Shaping a helical minibinder against a DUF4347 domain-containing protein

How can a pair of helices satisfy a surface that mixes aromatic rings, charged side chains and exposed loop backbone? Rings need cover, while polar groups that give up water need new partners. A DUF4347 domain-containing protein poses this problem to an 84-residue minibinder.

Target sequence: MKGKSLLFAGKMVFTSGNISFMPKSGEKSLFASYIKNRSDIDPNGMYDVVAHGSWNEIEVASGGKNYRLDARHAAKLIRKQPGFKKAKAIRLLSCNTGSRDDGFAQHLANALGKPVYAPNMTIYCYPNGVYWISDNGRRGVFLKFIPGGIKHGRK

Starting binder: NKEINRLLNKFLKIIDAVYEDVESEEVERLLIKLPEKLFKVFINPKNKKDYYKAAKKLWKKAPKKYKKKLRKAERYVKKIFKLL

The two are predicted to dock like this:
């Protein structure tokens, strides 16, 4: 199996655009400033969303404050972005947003009507844009979430 | 910094090559933990101590045939630390 040589990411070759919801300065801005240098950008691919994340929420920096948004509210922001309509899928460059099958990534896919790729654990990025998914020495991946998946009666 | 980026690429190339070849789950975990600890040094230089602990553990557990490569990787990281 050839996958062992891809220690530092399952690469997504295609992007159609991107947005960062991270702060513009300070320690919480570093991931966004590093991930800009990634080598796997393709404007005809999926739409990248950069944000600090958890299993059920992302953080959005606006007006000097950080807001915690669930997938429905995040979808409203993402839907408005230039390039969203053309995107084949969304890629979440956002920790843990794919860590549960009934979490943020699945609900975002349902809300947007597009597939969502999300990390199943922590995502790291060096200043040179090399990134990977792991947690305490265990290798992680991007998981794919299809619209209309798991429904648990949440709201 | 271009020089830090060049050294990072050299370090990661070695780590990935050893990871691909090694058959021990314990050593595989240490090869992933080391880049995690190095990342934290870029966030806060106080984390160099944790990096060196992880590096020492990897050195102790790694099979002899990888130790020359791992020593070379450590030299790249020491050069990075001088530039930070």
């Amino acid at each position: 199996m050839k996958g062992k040589s891809l220690l530092f990411a399952g690469k997504m070759v295609f992007t159609s655009g991107n947005i960062s919801f991270m702060p513009k300065s300070g320690e919480k801005s570093l991931f966004a400033s590093y991930i800009k240098n990634r080598s796997d950008i393709d404007p005809n691919g999926m739409y990248d969303v950069v944000a600090h994340g958890s299993w059920n929420e992302i953080e959005v920096a606006s007006g000097g404050k950080n807001y915690r948004l669930d997938a429905r509210h995040a979808a409203k922001l993402i839907r408005k972005q230039p390039g969203f309509k053309k995107a084949k899928a969304i890629r979440l460059l956002s920790c843990n947003t794919g860590s549960r099958d009934d979490g943020f990534a699945q609900h975002l896919a349902n809300a947007l009507g597009k597939p969502v790729y999300a990390p199943n654990m922590t995502i790291y990025c060096y200043p040179n844009g090399v990134y990977w998914i792991s947690d305490n020495g265990r290798r992680g991946v991007f998981l794919k979430f299809i619209p209309g998946g798991i429904k648990h009666g949440r709201k | 910094n271009k020089e830090i980026n060049r050294l990072l690429n050299k370090f990661l190339k070695i780590i990935d090559a050893v990871y691909e070849d090694v058959e021990s789950e314990e050593v595989e975990r240490l090869l992933i933990k080391l880049p995690e600890k190095l990342f934290k040094v870029f966030i806060n230089p106080k984390n160099k101590k944790d990096y060196y602990k992880a590096a020492k553990k990897l050195w102790k557990k790694a099979p002899k045939k990888y130790k020359k490569k791992l020593r070379k990787a450590e030299r790249y990281v020491k050069k990075i630390f001088k530039l930070l």

Every structure and outcome here is a model's prediction, untested by experiment. Each mutant is compared with the template, the best design so far, beginning with the starting binder.

1. What happens with I32F, in the binder's second helix? The change is predicted to be strongly deleterious. Isoleucine lies against target G137 and R139, whereas the mutant cannot be placed on the target with confidence. The ring may be too bulky, but no reliable structure is available to confirm this.

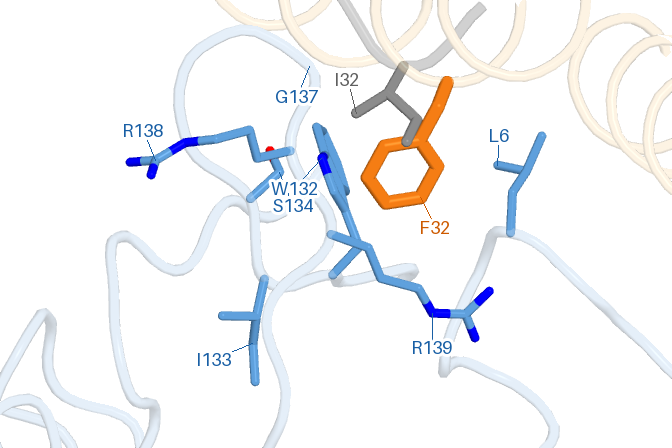
I32F near target L6, W132, G137 and R139, with the old side chain gray, the new one orange and target residues blue. Throughout, dashed lines are the polar contacts of just the one model drawn; the discussion ignores those that don't recur across predictions.

2. How does K33A fare next door? It ranks far worse. Lysine rests on target N136 and G137, but alanine only grazes G137. Binder E36 also loses its packing on N136, and binder F39 on target Y126. Position 33 seems to need enough side chain to cover this loop.

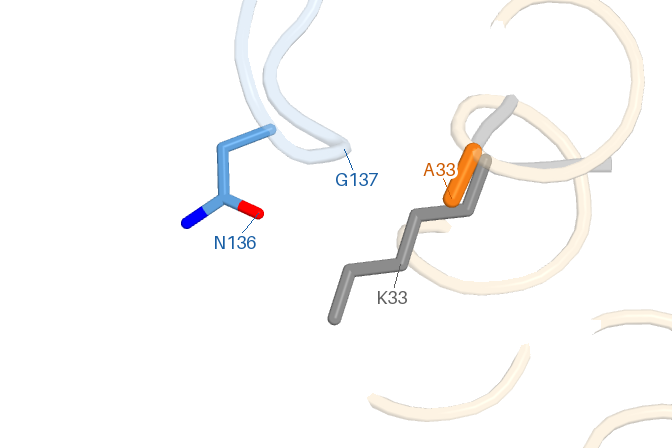
K33A beside target N136 and G137.

3. What about D16N, in the first helix, together with K33I? The pair is predicted to be beneficial and enters the template. Aspartate merely rests on target S5; asparagine, which can donate hydrogen bonds, bonds to S5 and the L6 backbone. Isoleucine keeps lysine's contact with target N136 and G137, and binder R29 gains a hydrogen bond to the N136 backbone. Neither change can be credited alone.

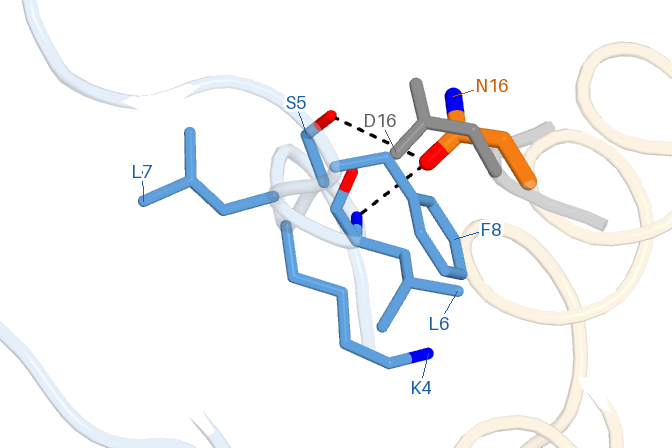
D16N beside target S5, L6 and L7.

4. Where do Y19F and E36K lead? To a far worse ranking. Phenylalanine keeps most of tyrosine's contacts but loses target R139. Glutamate 36 hydrogen-bonds to target S134 and the backbone of D135, N136 and G137, while lysine retains only the packing on Y124. That lost network is the likelier cause, though the changes come together.

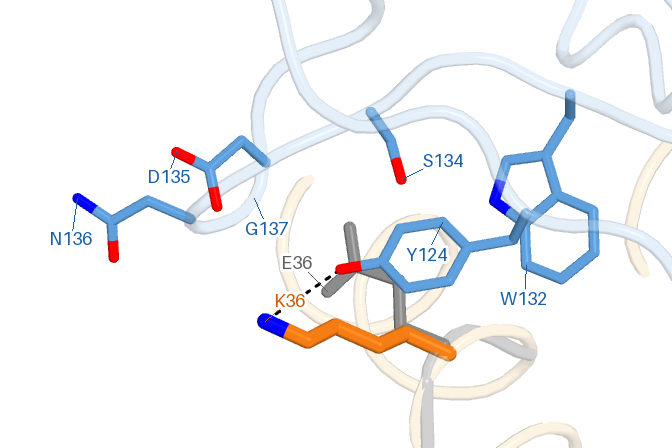
E36K among target Y124, S134, D135, N136 and G137.

5. What follows from E20Y with E28P? The combination is predicted to be highly deleterious. Glutamate 20 hardly reaches the target, and glutamate 28 forms a salt bridge with target K4; the mutant has no dependable binding geometry. Proline may disturb the second helix, but tyrosine's part cannot be separated.

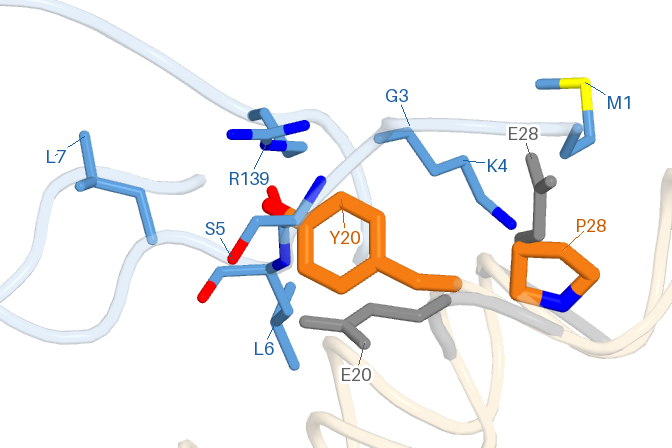
E20Y and E28P laid onto the earlier design's pose, near target M1, K4 and S5.

6. How does E36W perform? It ranks far below the template. Tryptophan lies on target Y124 and hydrogen-bonds to it through backbone, but the bonds to the S134–G137 loop vanish. Since this change stands alone, it suggests that aromatic surface cannot replace a carboxylate accepting the loop's hydrogen bonds.

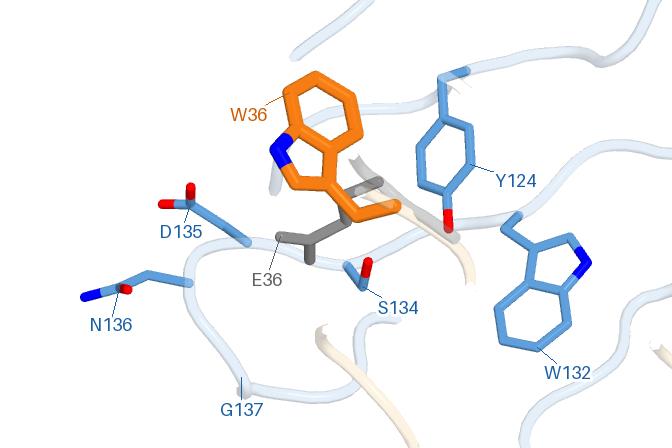
E36W among target Y124, W132 and the S134–G137 loop.

7. What does E28F do? It is predicted to be neutral, so the template stands. The salt bridge with target K4 gives way to packing on M1 and K4, while binder Y19 loses contacts with target K4, S5 and L6. The salt bridge appears replaceable.

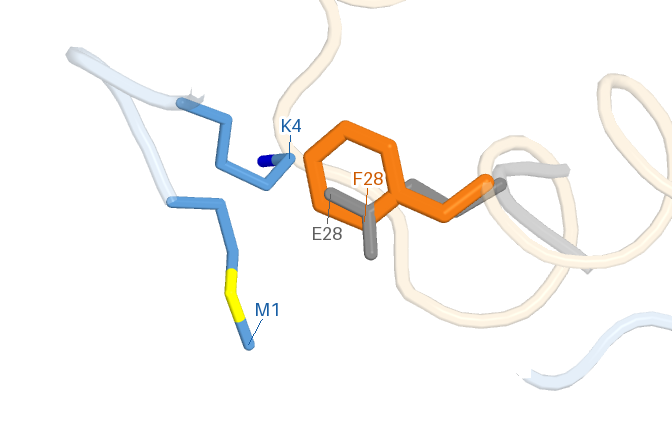
E28F beside target M1 and K4.

8. And I43K, at the end of the second helix? This mutant ranks worse. Isoleucine touches target E27 and L30; lysine makes a salt bridge with E27 but leaves L30, and binder E36 loses its bond to the target's D135 backbone. The charge pair probably does not repay these losses.

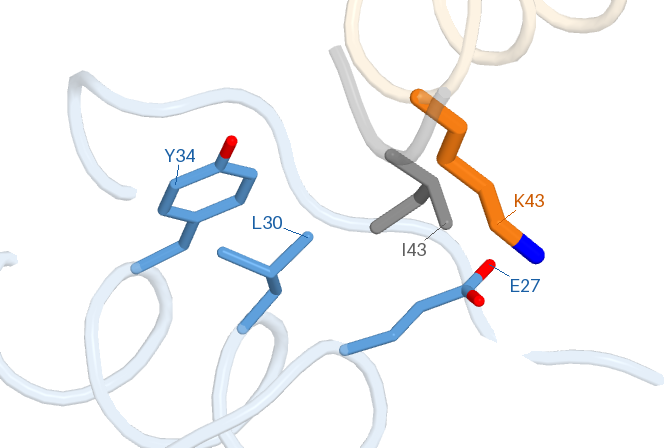
I43K beside target E27, L30 and Y34.

9. What comes of reversing a charge with E20K? The ranking is about the same, and the change is not kept. Glutamate brushes target M1, K4 and S5, and lysine brushes only K4. Charge plausibly matters little this far toward the rim.

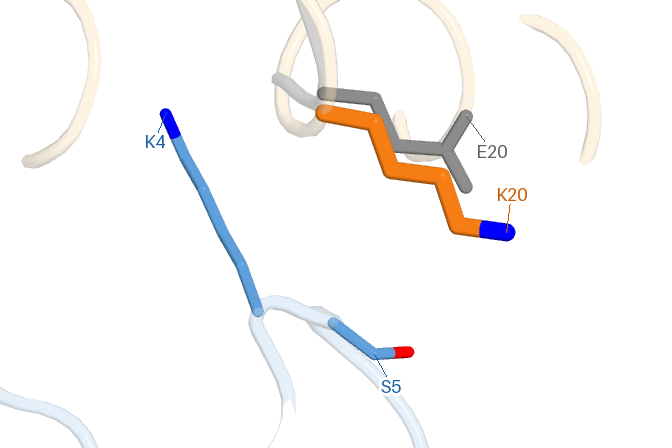
E20K near target K4 and S5.

10. How do E28M and I33Q do together? They are predicted to be strongly deleterious. Methionine gives up the salt bridge with target K4, and glutamine gives up isoleucine's packing on N136 and G137; both just skim G137. The binder shifts, and its N16 loses the bond to the target's L6 backbone. Given the tolerance of E28F, position 33 is the stronger suspect, without proof.

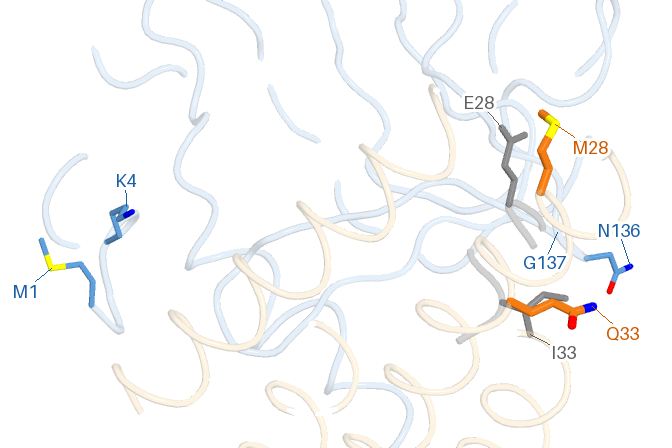
I33Q and E28M near target M1, K4, N136 and G137.

11. What is the effect of F42N, late in the second helix? It ranks far worse. Phenylalanine nestles against target Y34, Y126 and P127, with a backbone hydrogen bond to Y34. Asparagine offers a hydrogen bond to Y34 but none of the packing, presumably leaving these rings without nonpolar cover.

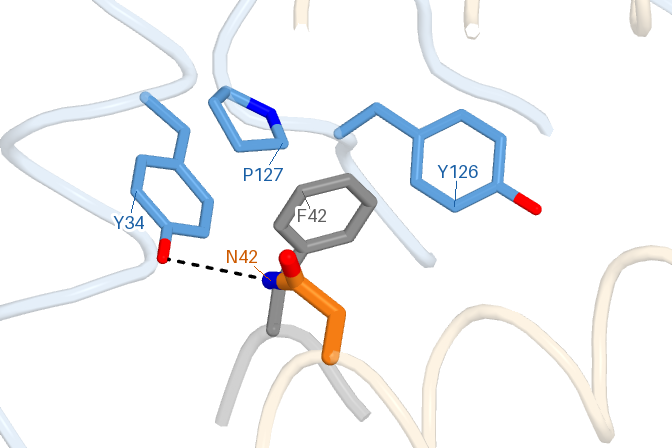
F42N among target Y34, Y126 and P127.

12. Where does I43F stand? The change is predicted to be deleterious. Phenylalanine touches target E27 and L30, just as isoleucine does, so the contacts leave the decline unexplained.

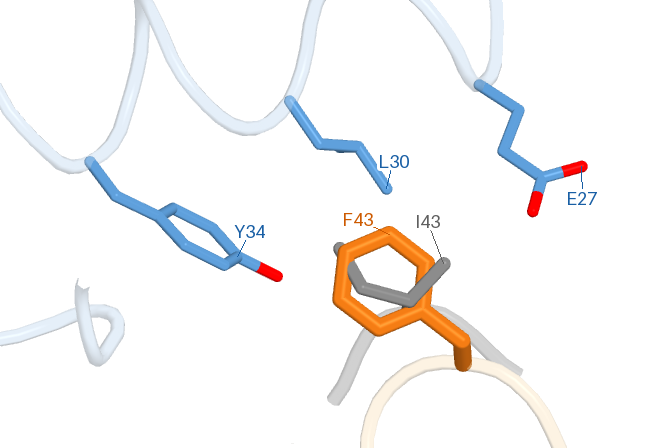
I43F beside target E27, L30 and Y34.

13. What about F39A, in the middle of the second helix? It ranks better and joins the template. Phenylalanine lies on target Y124, C125 and Y126; alanine keeps both tyrosines and trades C125 for W132. Binder K40 now reaches target Y124 and binder N44 hydrogen-bonds to target E27, although binder V22 loses its backbone bond to target K4. A small side chain may let the helix settle closer to the strands.

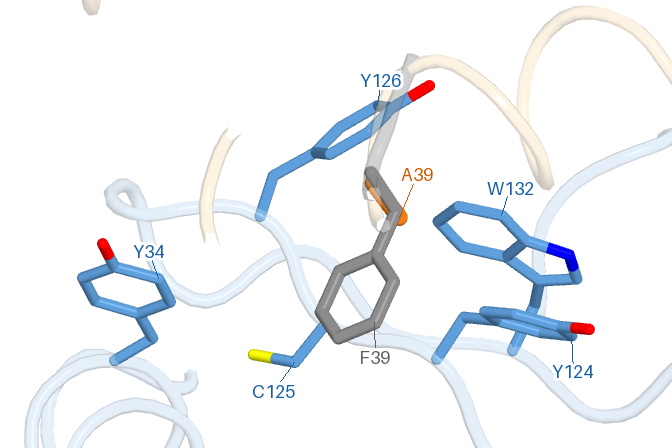
F39A facing target Y124, C125, Y126 and W132.

14. How does E20F compare? It is predicted to be neutral and is left behind. Phenylalanine rests on target K4, which glutamate scarcely reaches, while nearby contacts with target L6, L7 and F8 reshuffle. The added contact brings no evident gain.

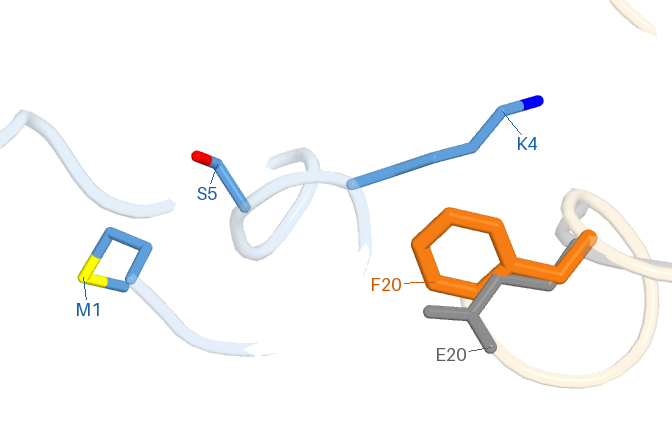
E20F near target M1, K4 and S5.

15. What results from I33N with E36K? The mutant ranks far worse. Asparagine loses isoleucine's hold on target N136 and G137, and lysine again drops glutamate's hydrogen bonds to the loop, keeping only Y124. Binder R29 also lets go of the N136 backbone. Either change could be responsible.

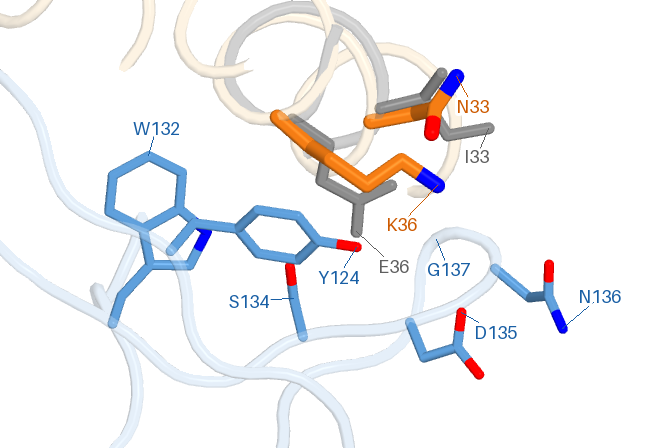
E36K and I33N near target Y124 and the S134–G137 loop.

16. What does I43Y bring? A neutral prediction, leaving the template unchanged. Isoleucine now touches target E27, L30 and Y34. Tyrosine contacts L30, F31 and Y34 and hydrogen-bonds to the C125 backbone, but binder N44 loses its bond to target E27. Gains and losses may cancel. The hydroxyl could explain why tyrosine fares better than phenylalanine, but the template also differs.

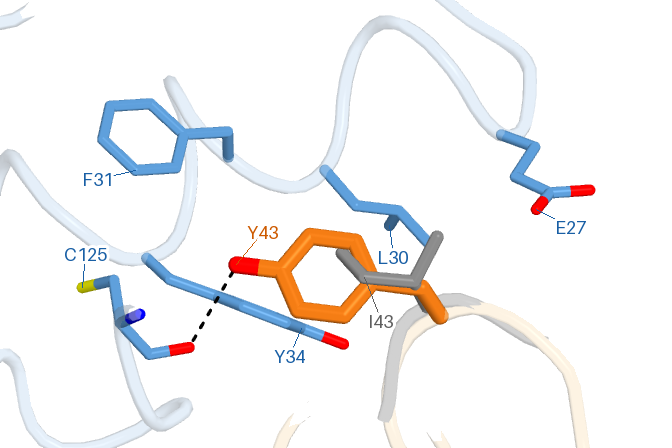
I43Y among target E27, L30, F31, Y34 and C125.

17. And F42L? It ranks level with the template and is not adopted. Leucine loses phenylalanine's packing on target Y34 but keeps the backbone hydrogen bond and still covers Y126 and P127. Set beside F42N, this suggests that nonpolar bulk matters more than aromaticity.

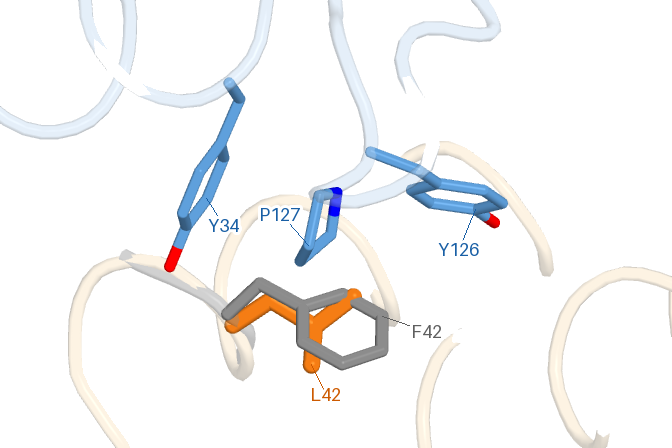
F42L among target Y34, Y126 and P127.

The best design is therefore mutant 13, carrying D16N, K33I and F39A. It ranks far better than the starting binder, and its interface is predicted with confidence.

Final binder: NKEINRLLNKFLKIINAVYEDVESEEVERLLIILPEKLAKVFINPKNKKDYYKAAKKLWKKAPKKYKKKLRKAERYVKKIFKLL

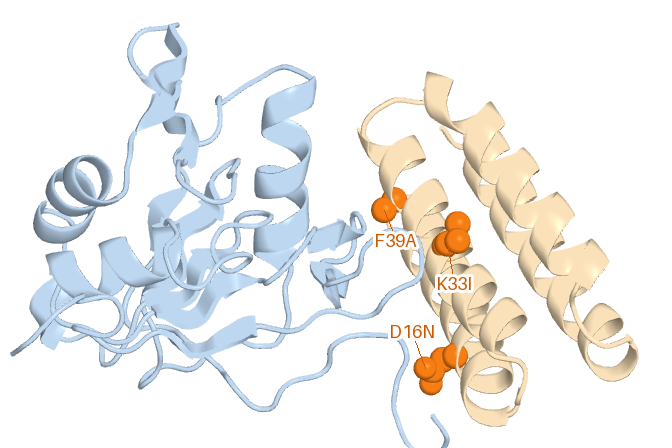
The final complex, with the target pale blue, the binder pale orange and the side chains that differ from the start as orange spheres.

So what does this target want from a binder? At its S134–G137 loop, the predictions favor glutamate at binder position 36 to accept hydrogen bonds, flanked by isoleucines at 32 and 33 for packing. Across target Y124, Y126 and W132, they favor a small alanine at 39, and over Y126 and P127, phenylalanine or leucine at 42. Position 43 suits isoleucine or tyrosine against target L30 and Y34. Asparagine at 16 bonds to target S5 and L6, though its benefit is seen only alongside K33I. Position 20 accepts varied side chains, and 28 accepts phenylalanine.

The predictions argue against phenylalanine at 32, alanine at 33, tryptophan at 36, asparagine at 42, and lysine or phenylalanine at 43. Proline or methionine at 28, asparagine or glutamine at 33, and lysine at 36 also call for caution, although they appear only in paired changes.